The target was a PepSY domain-containing protein.

Target sequence: MDLIRQFSYFLVGIVLMEMTFTAAIARGNDRDVTPQEQQRIVQTLNAMGCRSFDDAEYDIDKRRFEIDDAVCADGREYEIYLNSDYQVIKKEPED

Starting nanobody, numbered sequentially rather than by an antibody scheme: QVQLVESGGGLVQPGRSLRLSCAASGYIFSFYKMAWYRQAPGKQRELVASIYSNGITKYADSVKGRFTISRDNGKNTVYLQMNSLKPEDTAVYYCNVRKEKYWGQGTQVTVSS

The predicted pose of the binder on its target:
Amino acid sequence: MDLIRQFSYFLVGIVLMEMTFTAAIARGNDRDVTPQEQQRIVQTLNAMGCRSFDDAEYDIDKRRFEIDDAVCADGREYEIYLNSDYQVIKKEPED
Amino acid sequence: QVQLVESGGGLVQPGRSLRLSCAASGYIFSFYKMAWYRQAPGKQRELVASIYSNGITKYADSVKGRFTISRDNGKNTVYLQMNSLKPEDTAVYYCNVRKEKYWGQGTQVTVSS
Repeated sequence: MDLIRQFSYFLVGIVLMEMTFTAAIARGNDRDVTPQEQQRIVQTLNAMGCRSFDDAEYDIDKRRFEIDDAVCADGREYEIYLNSDYQVIKKEPED
Repeated sequence: QVQLVESGGGLVQPGRSLRLSCAASGYIFSFYKMAWYRQAPGKQRELVASIYSNGITKYADSVKGRFTISRDNGKNTVYLQMNSLKPEDTAVYYCNVRKEKYWGQGTQVTVSS
């Protein structure tokens, strides 16, 4: 009679499912920008003709700033990436 | 560090107007998009209107022509002028900045006879 062994397999399976749910939380690898970083980002965006954005964060793994929904002189929205020296790496239209 | 405080809600009859305000502090308001969301009981929170610092606005279809979003960067304040109110506009209205990161506590709008 192996009912105890069957319960052990069910308990292990449940724990594994819960661990897979928590793995999605580890995808958050951004930190908030500091007030000083925010000023530098704004200066850079103004110099390239972008006057507004929805959010700015720092991606720790990629060592770059990510600016969402930046609105530039053509009235379009862009995702903009800056390196740690505040140089534009990439400017992609947002859909 | 960021605080958003909504005000201006209330109970009004259909066809009337309300003006909502959201005062922001601890934040450089003038460069960020700001938005109004609403949530009726038992429903998902939905976008009502958004405004960029350069004056570009977007509206939900259900409020176009009736609601106007505006901002005063000197006062760190965003407004929602709500005209021709209908019972289906009844909800808690939330101010939002930085996508989904910062929310006010909400202000109740009730449109009922």

All structures and binding effects described here were predicted by computation, not measured.

Trial 1 made the edit F31Y in CDR1, where Phe31 lay against target Val42 and Phe53 and hydrogen-bonded through its backbone to target Ser52 and Phe53. Affinity was expected to stay about the same, so the starting design remained the baseline. Tyr31 kept those contacts and added one with target Arg51, suggesting that the hydroxyl fitted but contributed little.

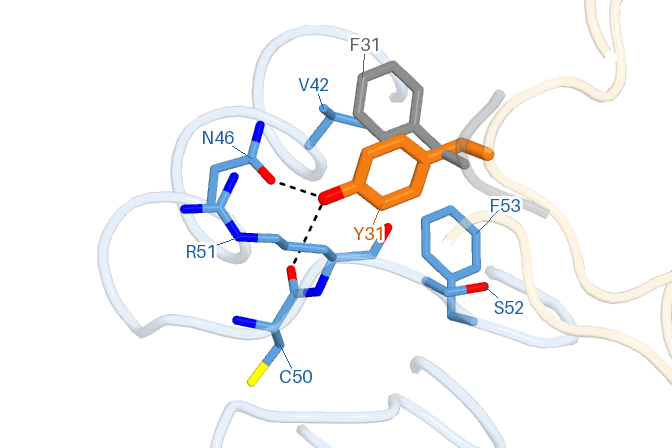
F31Y, with the old side chain gray, the new one orange, and target residues including Val42, Arg51 and Phe53 blue. Dashes in these pictures mark polar contacts in a single prediction; the text follows the consensus of the predictions, so the two can differ.

Trial 2 combined Y52T, K99N and K101Q. Tyr52 in CDR2 touched target Ser52 and Val71 and hydrogen-bonded to Glu77. In CDR3, Lys99 formed a salt bridge with target Asp68, as Lys101 did with target Asp32, Asp55 and Glu57. The set was expected to reduce affinity. No reliable pose emerged, though removing positive charge opposite so many carboxylates was a plausible cause.

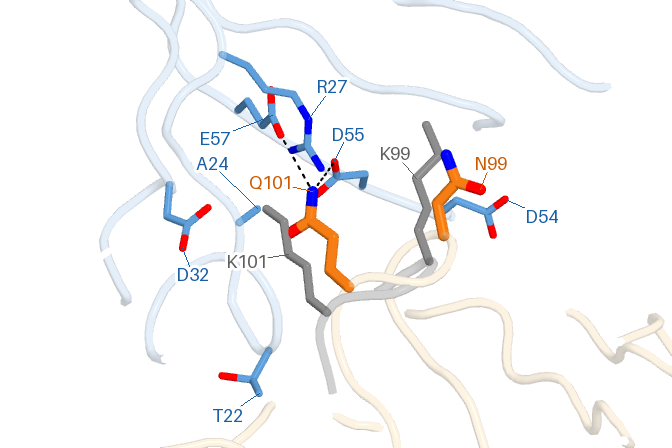
K101Q and K99N, with target Asp32, Asp54, Asp55 and Glu57.

In trial 3, I56F enlarged a CDR2 residue that only grazed target Val71. No appreciable change in affinity was expected. Phe56 also just grazed the valine, so the ring apparently found little to bury.

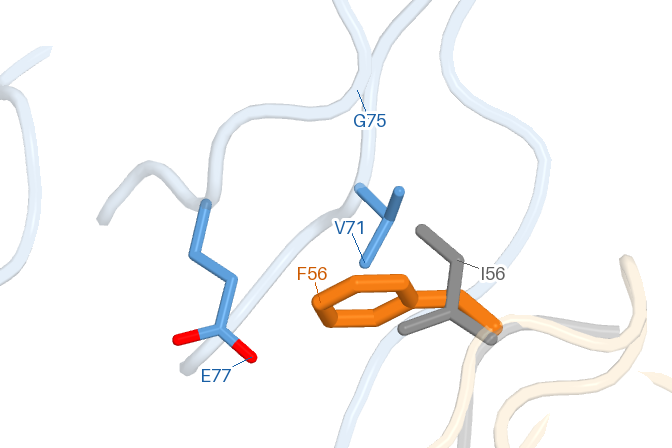
I56F, with target Val71, Gly75 and Glu77.

Trial 4 altered CDR2 with Y52M, S53P and N54L. Beside Tyr52, the binder's Ser53 hydrogen-bonded to target Arg51 and Ser52, while Asn54 made only marginal contact. Together the edits were expected to reduce affinity. The variant could not be placed confidently. Proline lacks both serine's hydroxyl and a backbone NH, but its share of the loss was not isolated.

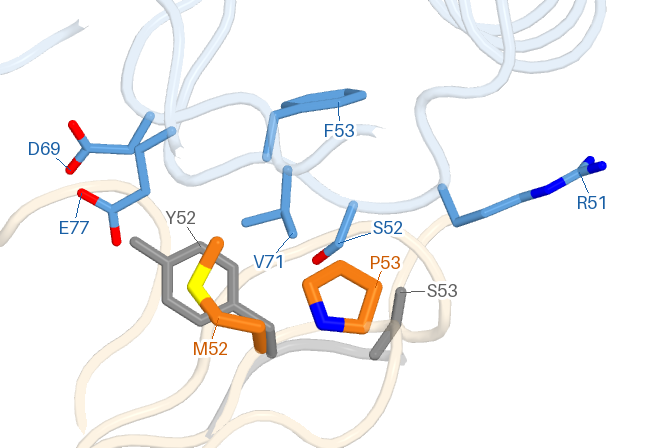
Y52M and S53P laid onto the baseline pose, with target Arg51, Ser52, Val71 and Glu77.

Trial 5 tested K33Y in CDR1. Lys33 paired its backbone with that of target Phe53 and formed a salt bridge with target Asp54. The edit was expected to reduce affinity. Its pose was uncertain, but a neutral ring probably could not replace the charge pairing.

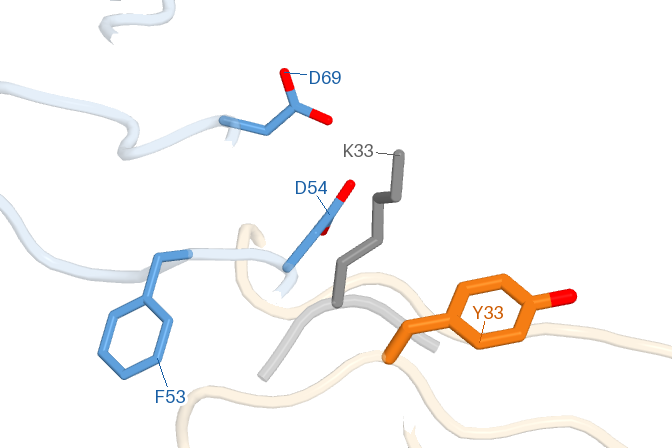
K33Y, with target Phe53, Asp54 and Asp69.

Trial 6, K101N, removed the lysine shared by target Asp32, Asp55 and Glu57. This alone was expected to reduce affinity. No dependable pose resulted; asparagine, short and uncharged, presumably left that acidic cluster uncompensated.

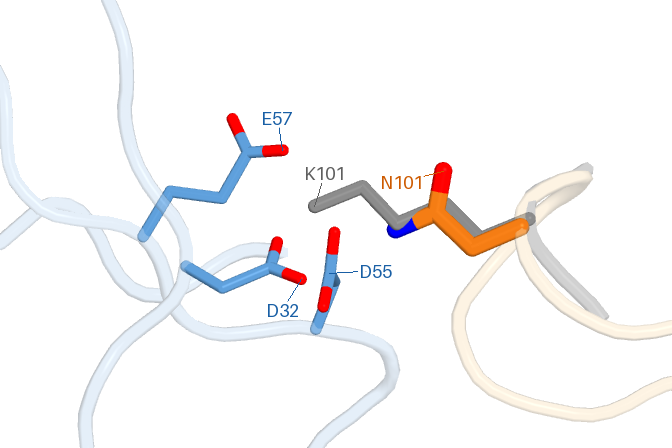
K101N laid onto the baseline pose, with target Asp32, Asp55 and Glu57.

Trial 7 brought together K33Y, Y52I and K101L, replacing the partners of target Asp54, Glu77 and the cluster around Asp55. A reduction in affinity was expected. The new contacts could not be assigned, but the result agreed with the single edits at both lysines.

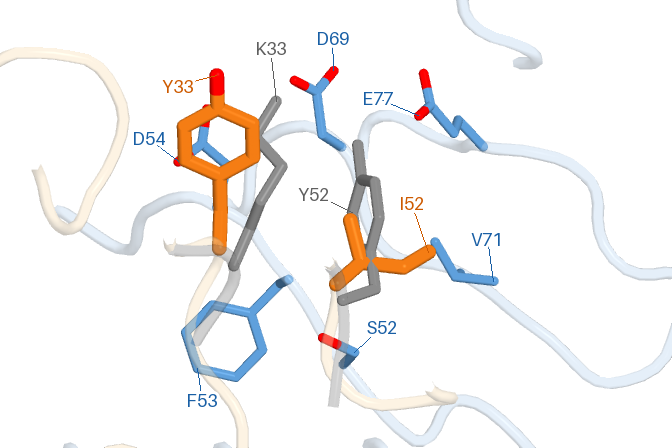
Y52I and K33Y laid onto the baseline pose, with target Asp54, Val71 and Glu77.

Trial 8 made F31Q, Y32D and R98N. The binder's Phe31 and Tyr32 both rested on target Phe53, with Tyr32 also meeting target Gln38, Asp54 and Asp55. Arg98 in CDR3 formed salt bridges with target Asp32 and Asp55. The combination was expected to reduce affinity, and it gave no trustworthy pose. Lost aromatic packing and a more negative surface could each have contributed.

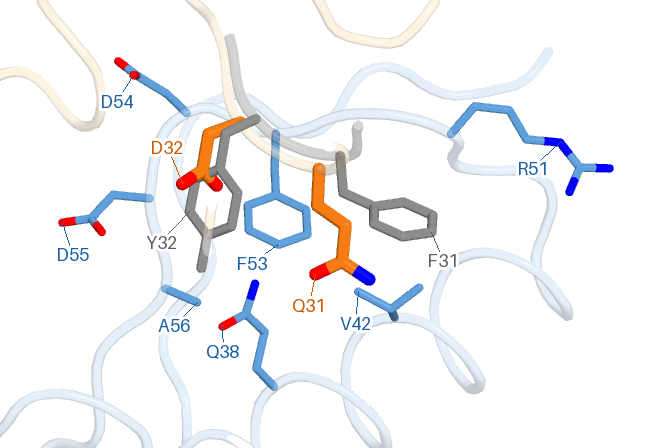
F31Q and Y32D laid onto the baseline pose, with target Gln38, Val42, Phe53 and Asp55.

In trial 9, K99Y replaced the lysine that lay along target Asp54 and Asp55 and paired with Asp68. Affinity was expected to fall. Without a reliable pose, the lost salt bridge was the simplest inference, although the ring's bulk might also have mattered.

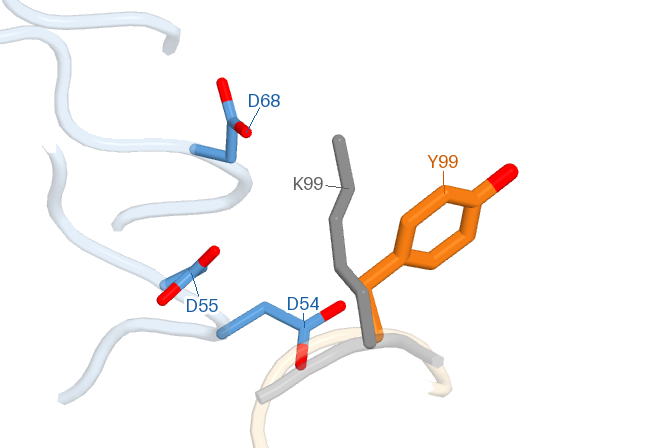
K99Y laid onto the baseline pose, with target Asp54, Asp55 and Asp68.

Trial 10, F31E, put a carboxylate in place of the ring against target Val42 and Phe53. It was expected to leave affinity essentially unchanged. Glu31 kept the packing and backbone hydrogen bonds, though binder Ser53 lost its bond to target Arg51. Position 31 thus seemed to depend more on its main chain than on aromaticity.

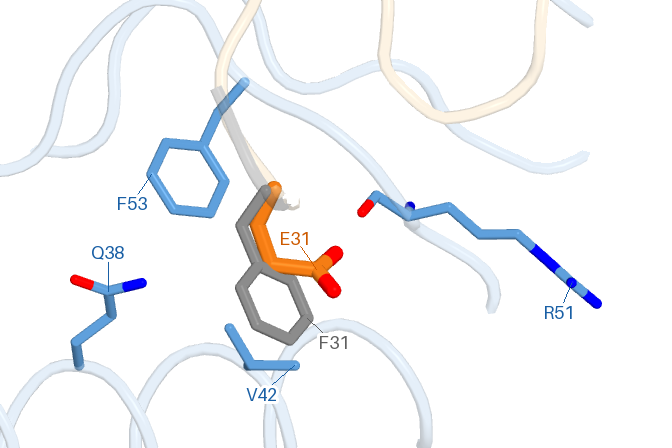
F31E, with the old binder laid onto the new pose, beside target Val42, Arg51 and Phe53.

Trial 11 combined N54R and I56T in CDR2 with Y102F in CDR3. Asn54 only brushed target Arg51, Ser52 and Val71, as Ile56 did target Val71 and Tyr102 did target Asp32. These edits were expected to reduce affinity, leaving the starting design as the baseline. The pose was unresolved, and such faint original contacts did not explain the loss.

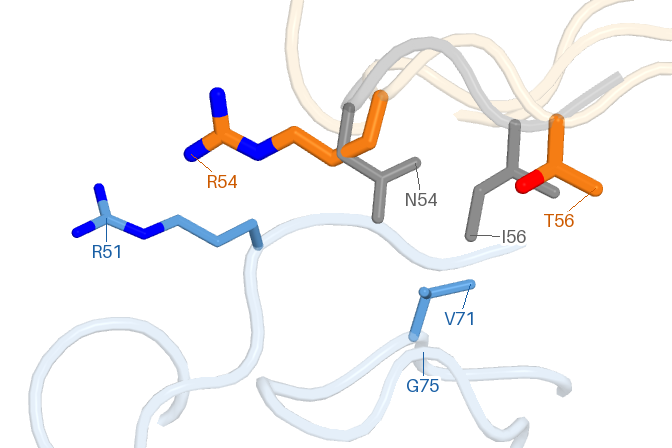
N54R and I56T, with target Arg51, Val71 and Gly75.

Trial 12, R98A, removed the arginine that bridged to target Asp32 and Asp55 and hydrogen-bonded to the backbone of target Ala56. The edit was expected to enhance affinity and entered the baseline. Ala98 scarcely reached target Asp54 and Asp55, and binder Lys101 stopped packing against Asp55, so the contacts did not account for the gain. Perhaps the arginine had crowded a site that Lys101 already served.

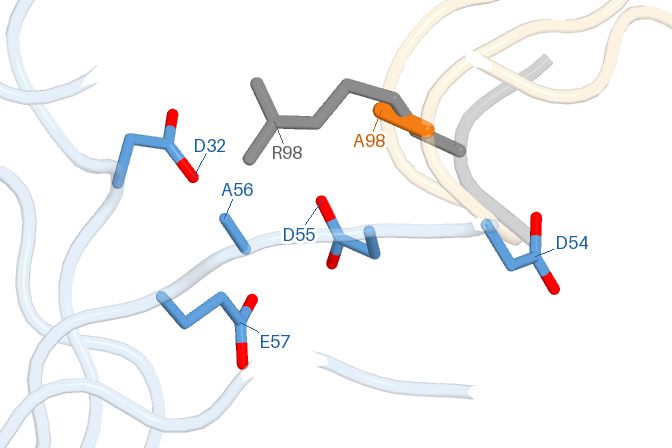
R98A, with target Asp32, Asp54, Asp55 and Ala56.

In trial 13, Y27F took the hydroxyl from a CDR1 tyrosine that touched and hydrogen-bonded to target Gln38 in the new baseline. This was expected to enhance affinity greatly, and it was carried forward. Phe27 hardly contacted Gln38, but its neighbour Ile28 now settled against target Gln38, Gln39 and Val42. Releasing the hydrogen bond may have let the loop sit better on that helix.

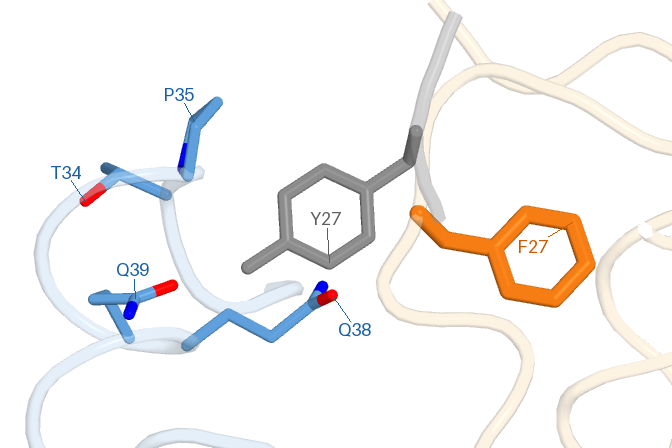
Y27F, with target Pro35, Gln38 and Gln39.

Trial 14 tested Y32L in CDR1, where Tyr32 now hydrogen-bonded to target Gln38 and lay against both it and Phe53. A large reduction in affinity was expected. Leu32 retained only Phe53, while binder Ile28 lost its packing with target Val42 and Lys99 its packing with target Asp68. New contacts by binder Phe27 and Phe31 did not compensate, suggesting that the tyrosine helped seat the wider interface.

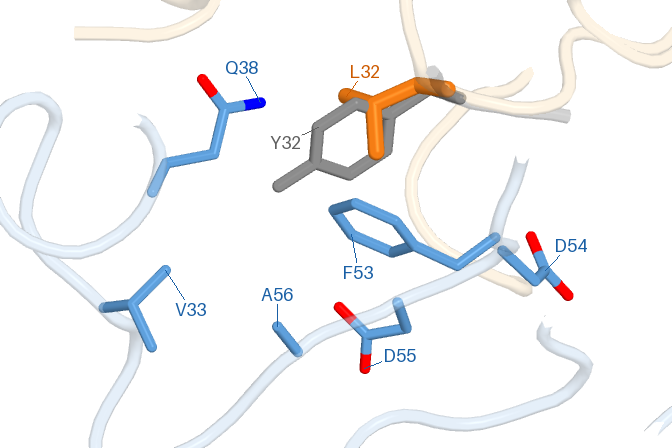
Y32L, with target Gln38, Phe53 and Asp55.

Trial 15 made I28Y at the isoleucine resting on target Gln38, Gln39 and Val42. The substitution was expected to reduce affinity sharply. Tyr28 kept a backbone hydrogen bond to Gln38 but packed only against Val42, although binder Phe31 gained contacts. The compact, branched side chain probably fitted the helix better than a long ring.

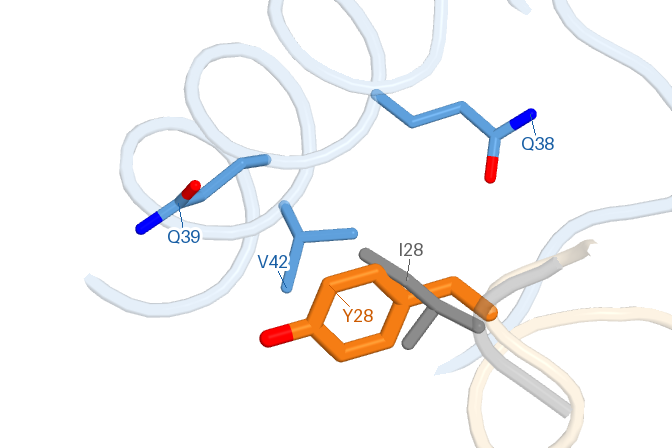
I28Y, with target Gln38, Gln39 and Val42.

Trial 16, Y52D, replaced the ring that met target Ser52, Val71 and Glu77. Expected affinity barely moved, and the baseline stood. Asp52 only skimmed Ser52 and Val71, the Glu77 bond disappeared, and binder Phe31 and Ser53 lost hydrogen bonding too. New packing of binder Ser53 against target Ser52 may have compensated, or the tyrosine may have contributed little.

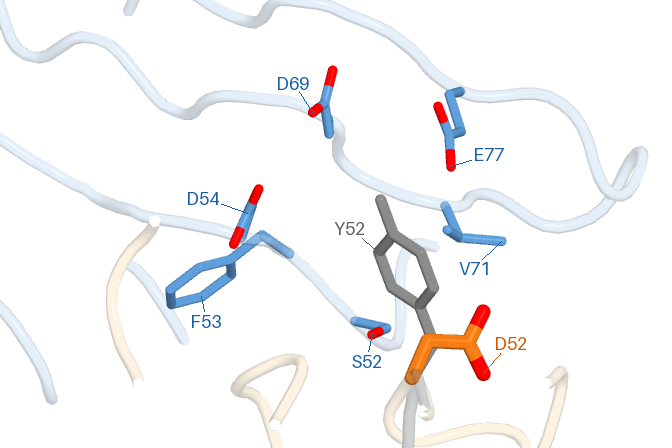
Y52D, with target Ser52, Asp69, Val71 and Glu77.

Trial 17 combined F31Y, Y52H and I56M. Phe31 by now touched target Val42, Asn46, Arg51 and Phe53, Tyr52 held its original contacts, and Ile56 grazed target Val71 and Gly75. The set was expected to enhance affinity and became the baseline. Tyr31 gained a hydrogen bond to target Asn46 but lost its backbone bond to target Ser52. His52 hydrogen-bonded to target Ser52 and Glu77 and extended its packing to Phe53 and Asp69. Met56 lay against target Glu77, and binder Lys33 gained a salt bridge with target Asp69. The richer polar network was a likely cause, but no single edit could be credited.

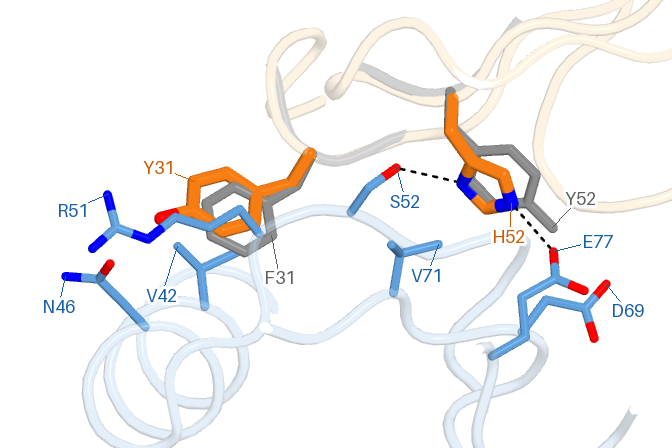
F31Y and Y52H, with target Asn46, Ser52, Asp69 and Glu77.

Trial 18 made S30K in CDR1, where Ser30 barely reached target Arg51. It was expected to reduce affinity and was not kept. Lys30 made equally faint contact, and binder Met56 gained packing against target Val71. The contacts did not explain the loss, though repulsion from Arg51 was possible.

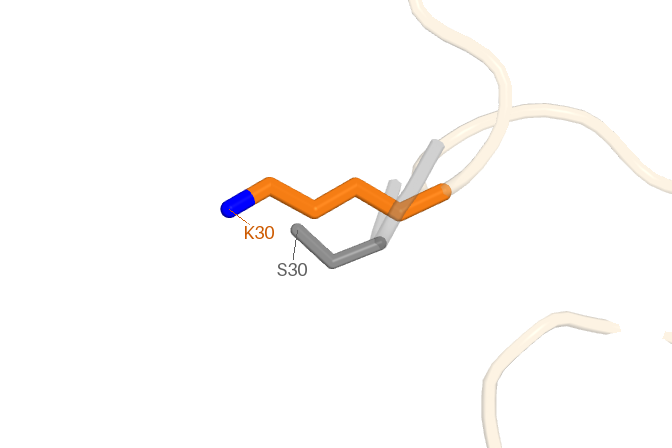
S30K, with no target residue close enough to be drawn.

The best design was that of trial 17, carrying Y27F, F31Y, Y52H, I56M and R98A. Its interface was modelled with confidence, and the edits together were expected to enhance affinity greatly over the start.

Final sequence: QVQLVESGGGLVQPGRSLRLSCAASGFIFSYYKMAWYRQAPGKQRELVASIHSNGMTKYADSVKGRFTISRDNGKNTVYLQMNSLKPEDTAVYYCNVAKEKYWGQGTQVTVSS

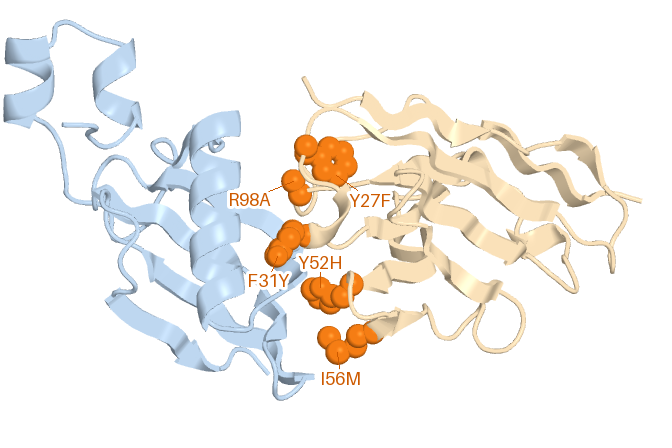
The final complex, with the target pale blue, the binder pale orange and the side chains that differ from the start as orange spheres.

Overall, the predictions favored a binder that met the target's acidic strands with lysines at positions 33, 99 and 101, and paired the backbone of residues 31 and 33 with target Phe53. Against the target helix, they favored a compact hydrophobic Ile28, phenylalanine rather than tyrosine at 27, and a Tyr32 able to both pack against and hydrogen-bond to target Gln38. Binder positions 31, 52 and 56 were more tolerant, and did best with hydrogen-bonding tyrosine and histidine and a flexible methionine taken together.

The predictions disfavored neutralizing those lysines, a bulky ring at 28 and leucine at 32. Nor did they reward positive charge everywhere: alanine was preferred to arginine at 98, and serine to lysine at 30.